# Recognition of ribosomal protein L6 by a designed nanobody

The target was protein L6 of the 50S ribosomal subunit of Francisella tularensis, represented by a sequence that may cover just one domain.

Target sequence: NPVVIPRGVTIKFAAGNKVEVKGAKATLIKTFSTDVTFSVADNVATITPNNNSNNAVAQSGTARAILSNMVEGVSKGF

Starting nanobody: DVQLQESGGGLVQAGGSLRLSCAASGSVSSLDYMGWWRQAPGKEREFVARIFNDGGTDLADSVKGRFTISIDSAENTLALQMNRLKPEDTAVYYCFAVDYNTYWGQGTQVTVSS

This is the structural model for those sequences.
Amino acid sequence: NPVVIPRGVTIKFAAGNKVEVKGAKATLIKTFSTDVTFSVADNVATITPNNNSNNAVAQSGTARAILSNMVEGVSKGF
Amino acid sequence: DVQLQESGGGLVQAGGSLRLSCAASGSVSSLDYMGWWRQAPGKEREFVARIFNDGGTDLADSVKGRFTISIDSAENTLALQMNRLKPEDTAVYYCFAVDYNTYWGQGTQVTVSS
């Protein structure tokens, strides 16, 4: 369930899972559960649960959905 | 491109300590963070710890109070100090780093005997 990062969008990561998404229309910042890990490869962001617990898996799904909305929002607008 | 080389793994008795190192080379100036994942036999990889370029850290609950993550920015070397080791800490430990891409080391074996 990776999130495609369009051209013109950048994502930065900081401690406490603070994620900044910057695009043509906006910059959005959100802090996510630390039970997930954000990574980037090949213009795709991946959200991986830190372990196989039900909570970490659920948080990864939530984080993916929110990140996808942030990426769309900063590139296309809301 | 970033290359990662782990070292410091080995066999240790329960209650003991090990220090893992991960040397980073190549285009390291743009890294957002570095960290460690581990994989025990027959299990999926799990997160251990990460350190961001601003110095902040996140640790898995299972290792908090026992492991410390640090980076020597002059040497571009990531360290994981592992204290009060338990048999459950037995795994291959992988160094990883993230910028616009994700980079992985080849792993170093840690075996904790009872």

The site consisted mostly of strands and their adjoining loops: target residues Ile11 to Asn17, Thr34, Val36 to Asp42, and Thr48 to Asn51. It offered nonpolar surface around Phe13, small polar side chains and accessible backbone groups. Numbering is sequential along each chain and follows no antibody scheme.

All structures and effects on binding were computed, not measured.

## Round 1: p.Gly56Asn

This edit gave a side chain to Gly56 in the binder's CDR2, which had only grazed target Ala15. For binding to the target, it was predicted to be detrimental, and the starting design remained the current lead.

Asn56 rested against Ala15 and binder Phe96 met target Thr37, but binder Arg50 lost its hydrogen bond to target Asn17, and binder Val98 left target Ser39. The losses probably outweighed the gains.

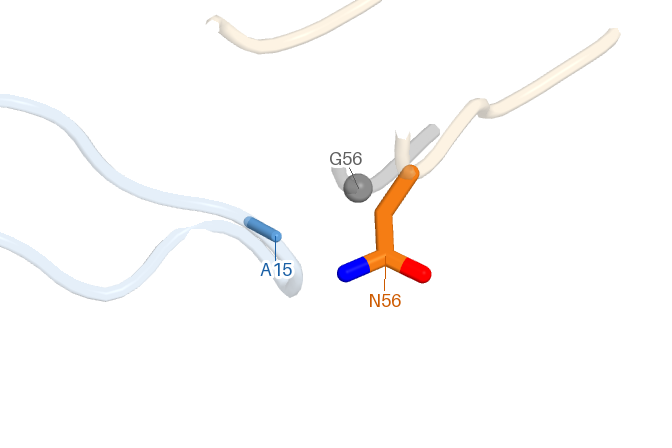
The p.Gly56Asn edit with target Ala15, showing the old residue in gray, the new side chain in orange and the target in blue. Each close-up shows one of several predicted models, with close polar atoms joined by dashes; some don't hold up in repeat predictions, and the text doesn't count them.

## Round 2: p.Asn101Phe

Binder Asn101, in CDR3, lightly touched target Val40, Ala41 and Asp42 before its replacement by phenylalanine. The variant's affinity was estimated to be far lower than that of the current lead.

The ring lay against Asp42, while binder Val98 lost its packing with target Ser39. A nonpolar ring may have been a poor neighbour for a carboxylate, which favors water or hydrogen bond donors.

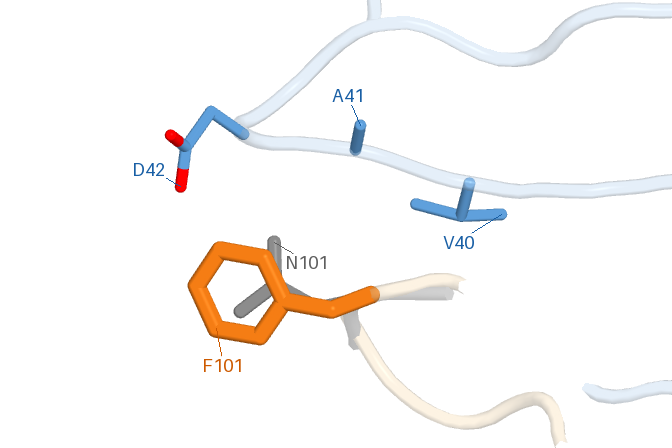
The p.Asn101Phe edit with target Val40, Ala41 and Asp42.

## Round 3: p.Asn101Tyr

The same asparagine, at the fringe of target Val40 to Asp42, was changed to tyrosine. Predicted affinity appeared lower than the current lead's.

Tyr101 only brushed Val40 and Asp42, and binder Val98 again parted from target Ser39. The hydroxyl perhaps made this ring more tolerable than phenylalanine near the acid.

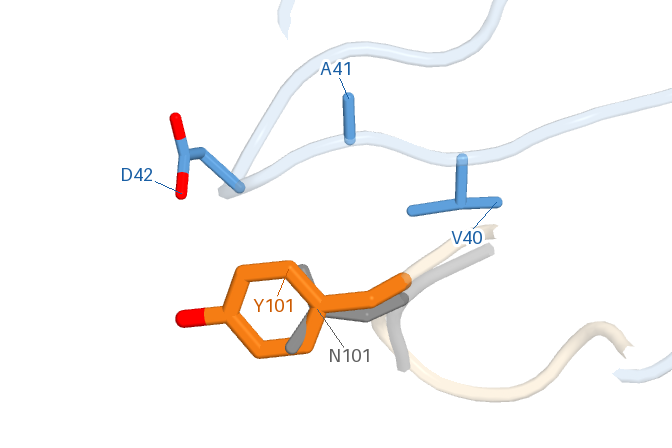
The p.Asn101Tyr edit with target Val40, Ala41 and Asp42.

## Round 4: p.Phe52His, p.Gly56Arg and p.Thr102Tyr

Three binder residues changed together. In CDR2, Phe52 had covered target Phe13, Ala14 and Ala15, and Gly56 had grazed Ala15. In CDR3, Thr102 had packed against target Ser39 and hydrogen-bonded to the backbone of target Val40 through both its own backbone and its side chain. The predicted binding outlook was strongly negative.

The variant could not be placed reliably on the target. Lost nonpolar packing or disrupted backbone pairing could have contributed, but no single edit could be blamed.

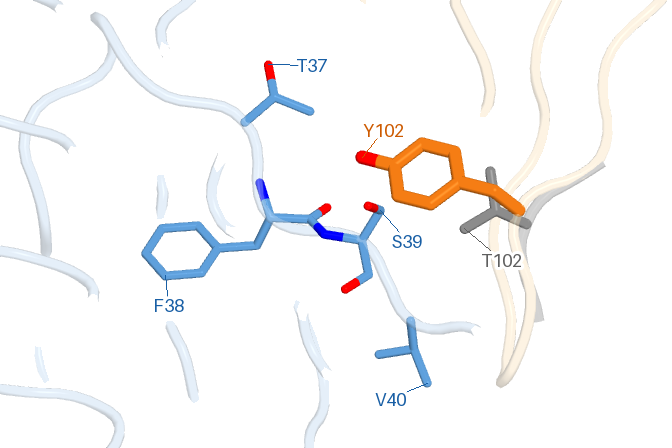
The p.Thr102Tyr edit, with the variant laid onto the earlier design's pose, beside target Thr37, Phe38, Ser39 and Val40.

## Round 5: p.Val28Ile, p.Leu31Phe and p.Phe52Tyr

These edits enlarged binder Val28 and Leu31, CDR1 residues without steady target contact, and added a hydroxyl to Phe52, which lay over target Phe13 to Ala15. For binding, the combination was predicted to be beneficial, and it became the current lead.

Tyr52 kept the ring's packing and added a hydrogen bond to target Asn17, while Ile28 and Phe31 made no lasting contact. The new bond was a plausible cause, although an indirect contribution from CDR1 could not be excluded.

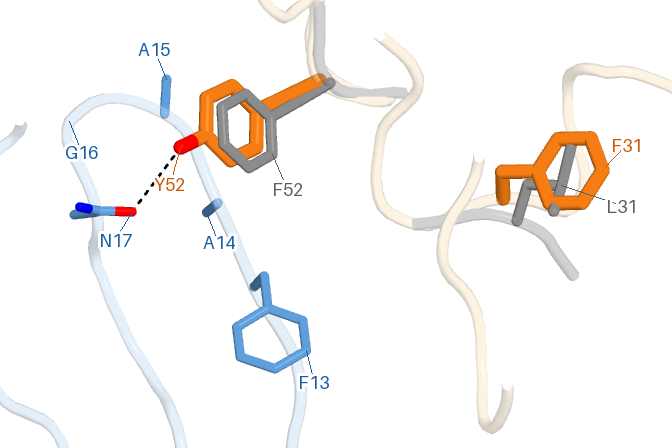
The p.Phe52Tyr and p.Leu31Phe edits with target Phe13 to Asn17.

## Round 6: p.Tyr33Leu

Leucine replaced binder Tyr33 in CDR1, which had packed against target Phe13 and hydrogen-bonded to the backbone of target Phe38. The variant's affinity was estimated to be below the current lead's.

Leu33 still met Phe13 but could not form the bond. Binder Asp32 also lost its hold on Phe13, and binder Asp58 left target Thr34. Nonpolar contact alone was apparently no substitute for a ring bearing a hydroxyl.

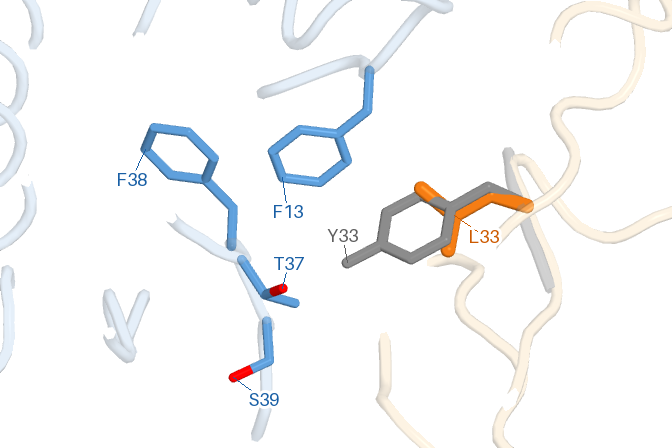
The p.Tyr33Leu edit with target Phe13, Thr37, Phe38 and Ser39.

## Round 7: p.Tyr52Ala

Binder Tyr52, which covered target Phe13 to Ala15 and bonded to Asn17, was trimmed to alanine. Compared with the current lead, the variant seemed to have lower affinity in the prediction.

Ala52 still touched Ala14 and Ala15 but reached neither Phe13 nor Asn17. A new hydrogen bond from binder Arg50 to the backbone of target Thr34 apparently did not make up for the missing ring and hydroxyl.

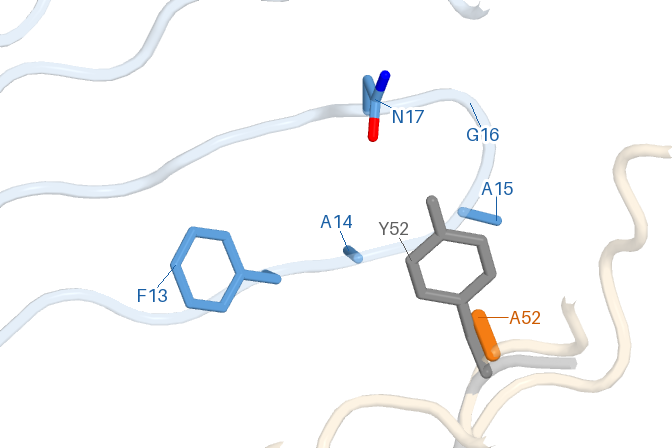
The p.Tyr52Ala edit with target Phe13 to Asn17.

## Round 8: p.Asp32Trp

Tryptophan replaced binder Asp32 in CDR1, which in the current lead packed against target Phe13 and hydrogen-bonded to its backbone. The computed outlook for binding was negative.

Trp32 contacted target Phe13 and Val40 but gave up the bond. Binder Val98 left Phe13, and binder Asp58 traded packing against target Thr34 for a bond to the Gly16 backbone. A small acceptor probably suited this strand better than added bulk.

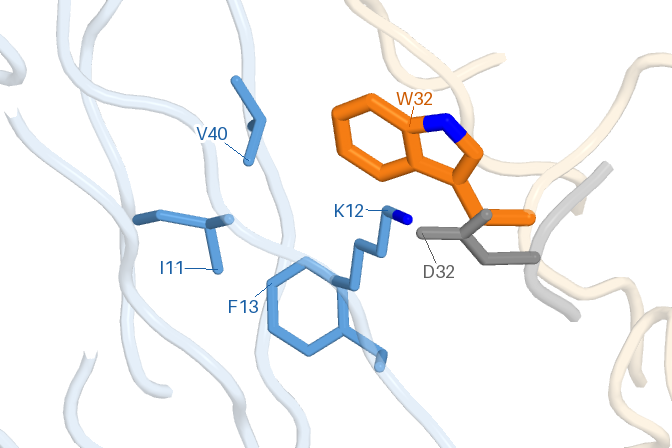
The p.Asp32Trp edit with target Ile11, Lys12, Phe13 and Val40.

## Round 9: p.Thr102Val

This edit substituted a methyl for the hydroxyl of binder Thr102, the residue that lay against target Ser39 and bonded to the Val40 backbone. Its modelled effect on binding was detrimental.

Val102 only skimmed target Ser39 to Ala41. Even the backbone-to-backbone bond disappeared, and contacts with target Phe13 thinned. Because valine and threonine are similar in shape, the hydroxyl had probably helped hold CDR3 against the strand.

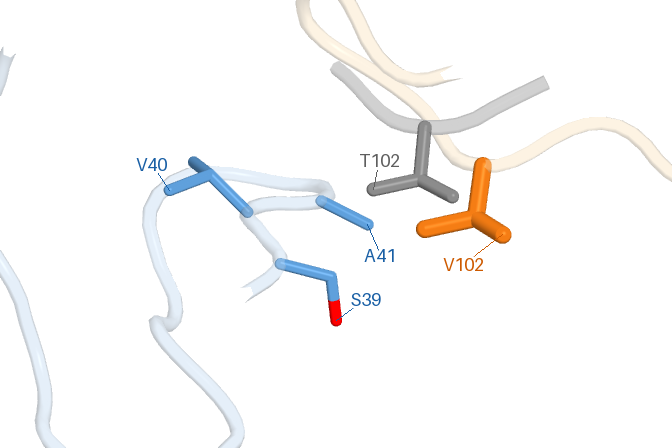
The p.Thr102Val edit with target Ser39, Val40 and Ala41.

## Round 10: p.Arg50Gly

This edit removed the side chain of binder Arg50 in CDR2, which had hydrogen-bonded to target Asn17, Thr37 and the Val36 backbone. Affinity was estimated to be far below that of the current lead.

No dependable binding arrangement emerged. Arginine can donate hydrogen bonds in several directions, so its removal likely broke a bridge between two target segments. Glycine may also have loosened the binder locally.

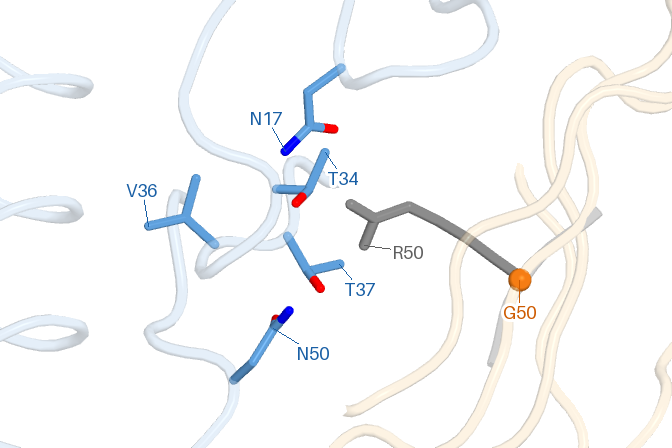
The p.Arg50Gly variant laid onto the earlier design's pose, with target Asn17, Thr34, Val36, Thr37 and Asn50.

## Round 11: p.Thr102Leu

Binder Thr102, the partner of target Ser39 and the Val40 backbone, was changed to leucine. The variant's computed affinity appeared much lower than the current lead's.

Leu102 made only glancing contact with Val40 and Ala41. Farther away, binder Asp32 released target Phe13, and binder Tyr52 bonded to the target's Ala14 backbone instead of Asn17. Leucine lacked the hydroxyl, as valine had, and its extra bulk may have shifted the wider interface.

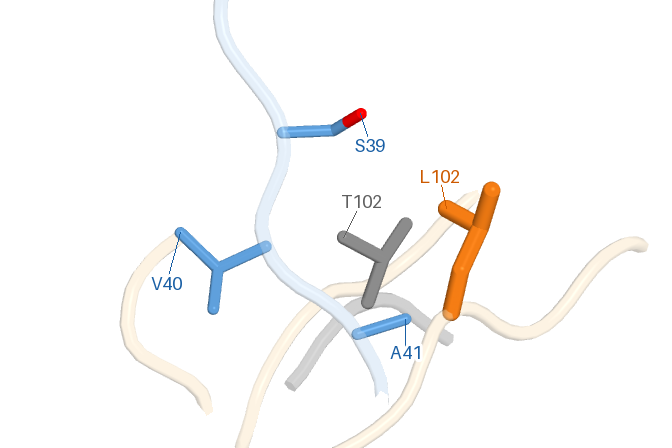
The p.Thr102Leu edit with target Ser39, Val40 and Ala41.

## Round 12: p.Arg50Pro, p.Tyr52Val and p.Asn101Tyr

Before these edits, binder Arg50 bonded to target Asn17, Val36 and Thr37, and binder Tyr52 engaged target Phe13 to Ala15 and Asn17. Binder Asn101 by now hydrogen-bonded to the backbone of target Asp42. The predicted binding outlook was decidedly negative, far behind the current lead's.

The variant had no reliable placement. Each position had already been sensitive to editing alone, and losing Arg50 might have sufficed, but the contributions could not be separated.

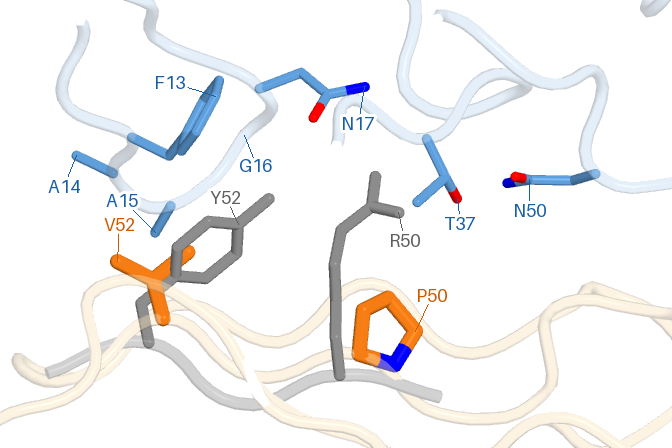
The p.Tyr52Val and p.Arg50Pro edits, with the variant laid onto the earlier design's pose, beside target Phe13 to Asn17, Thr37 and Asn50.

## Round 13: p.Asn101Leu

Binder Asn101, bonded to the target's Asp42 backbone, gave way to the similarly sized leucine. For binding to the target, the edit was predicted to be harmful.

Leu101 brushed target Val40 to Asp42 without bonding. Together with the aromatic replacements, this suggested a preference for a compact polar side chain here.

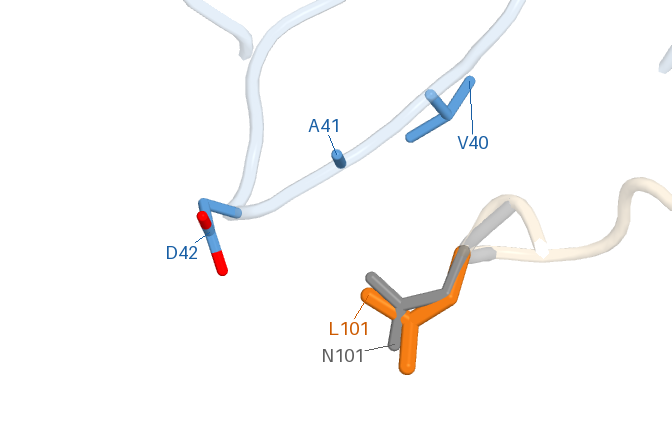
The p.Asn101Leu edit with target Val40, Ala41 and Asp42.

## Round 14: p.Asp99Gly

Glycine replaced binder Asp99, a CDR3 residue in marginal contact with target Val40. The variant's affinity was estimated to be higher than that of the current lead, which it replaced.

Gly99 was equally marginal, so the contacts did not explain the gain. Removing a negative charge or allowing the loop an easier turn may have helped.

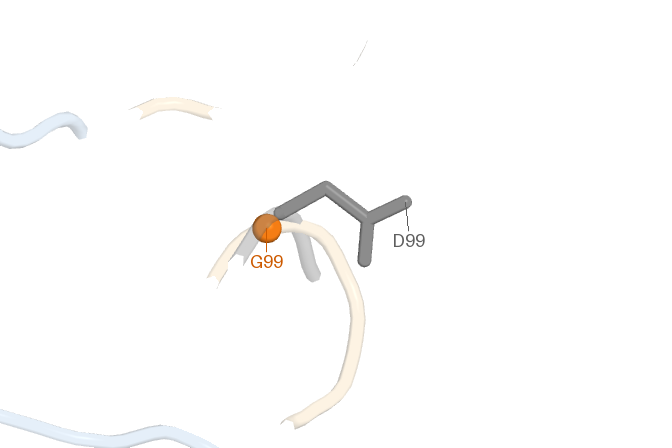
The p.Asp99Gly edit, with no target residue close enough to be drawn.

## Round 15: p.Tyr100Gly, p.Asn101Gly and p.Thr102Tyr

Three neighbours in the binder's CDR3 changed. Tyr100 had grazed target Val40, Asn101 had bonded to the target's Asp42 backbone, and Thr102 had held target Ser39 and Val40. Modelled affinity seemed far lower than the current lead's.

Gly100 made no steady contact, and Gly101 and Tyr102 only skimmed the strand. Binder Tyr33 and Trp37 also lost packing with target Phe13 and Thr48, respectively. The loss of CDR3's hydrogen bonds was a likely cause, though no edit was isolated.

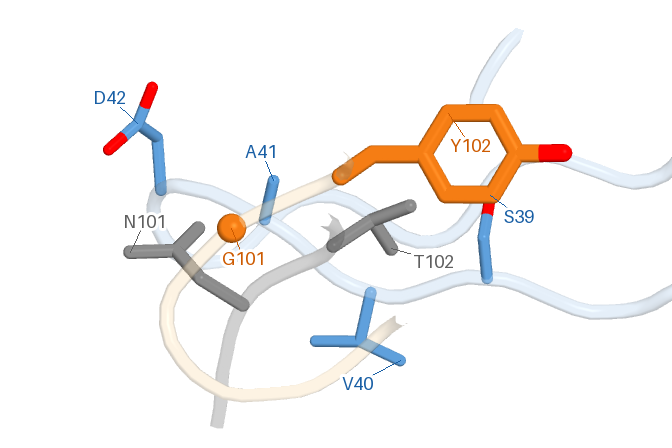
The p.Thr102Tyr and p.Asn101Gly edits with target Ser39 to Asp42.

## Round 16: p.Asp58His

Histidine replaced binder Asp58 in CDR2, which had rested against target Thr34. The predicted binding outlook was positive, and the variant became the current lead.

His58 kept that packing and added a hydrogen bond to the Thr34 backbone. Binder Tyr33 gained contact with target Thr37, while binder Tyr52 lost a bond to the backbone of target Asn17 but still bonded to its side chain. Unlike charged aspartate, histidine can donate to a backbone carbonyl, which may explain the gain.

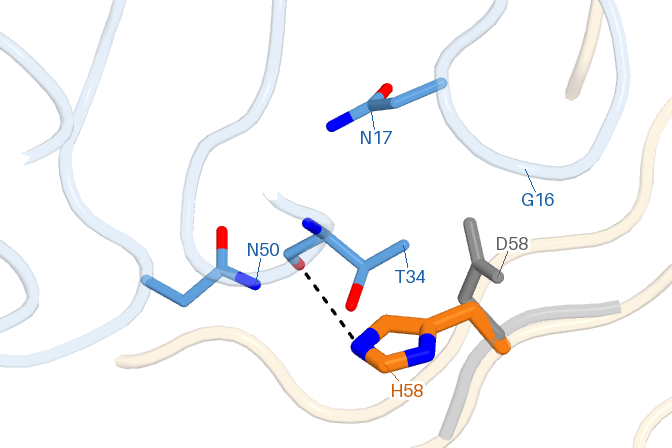
The p.Asp58His edit with target Gly16, Asn17, Thr34 and Asn50.

## What the target wants from a binder

The best design carried p.Val28Ile, p.Leu31Phe, p.Phe52Tyr, p.Asp58His and p.Asp99Gly. It was predicted to bind far better than the starting nanobody, with a confidently modelled interface.

Final sequence: DVQLQESGGGLVQAGGSLRLSCAASGSISSFDYMGWWRQAPGKEREFVARIYNDGGTHLADSVKGRFTISIDSAENTLALQMNRLKPEDTAVYYCFAVGYNTYWGQGTQVTVSS

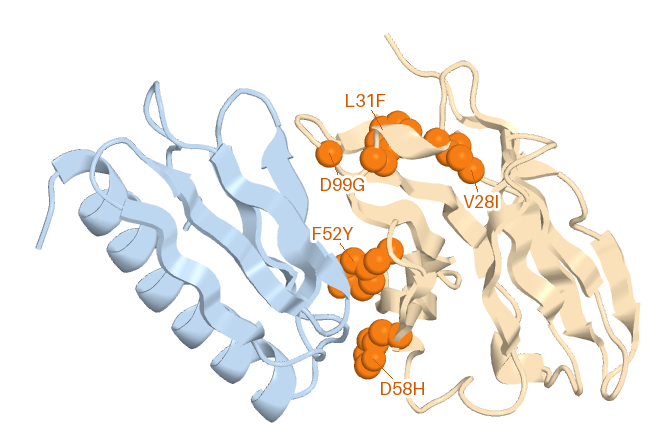
The final complex, with the target in pale blue, the binder in pale orange and the side chains that differ from the start as orange spheres.

The predictions favored hydrogen bonds to the target's backbone, combined with packing around its Phe13. In the binder's CDR2, they favored arginine at 50 to bridge target Asn17 and the Thr34 to Thr37 segment, an aromatic ring at 52, probably best as tyrosine, and histidine at 58. In CDR1, they favored aspartate at 32 and tyrosine at 33, each pairing contact with Phe13 with a bond to target backbone. In CDR3, they favored compact polar residues, asparagine at 101 and threonine at 102, along with glycine at 99 for uncertain reasons. Binder Trp37, Phe47, Phe96 and Val98 supplied further nonpolar packing but were never varied.

The predictions disfavored removing binder Arg50, shrinking residue 52, and placing nonpolar or bulky side chains at 101 or 102. New packing from Trp32, Asn56 or Phe101 came with losses elsewhere and lower predicted affinity, so added contact was no substitute for keeping the existing network intact.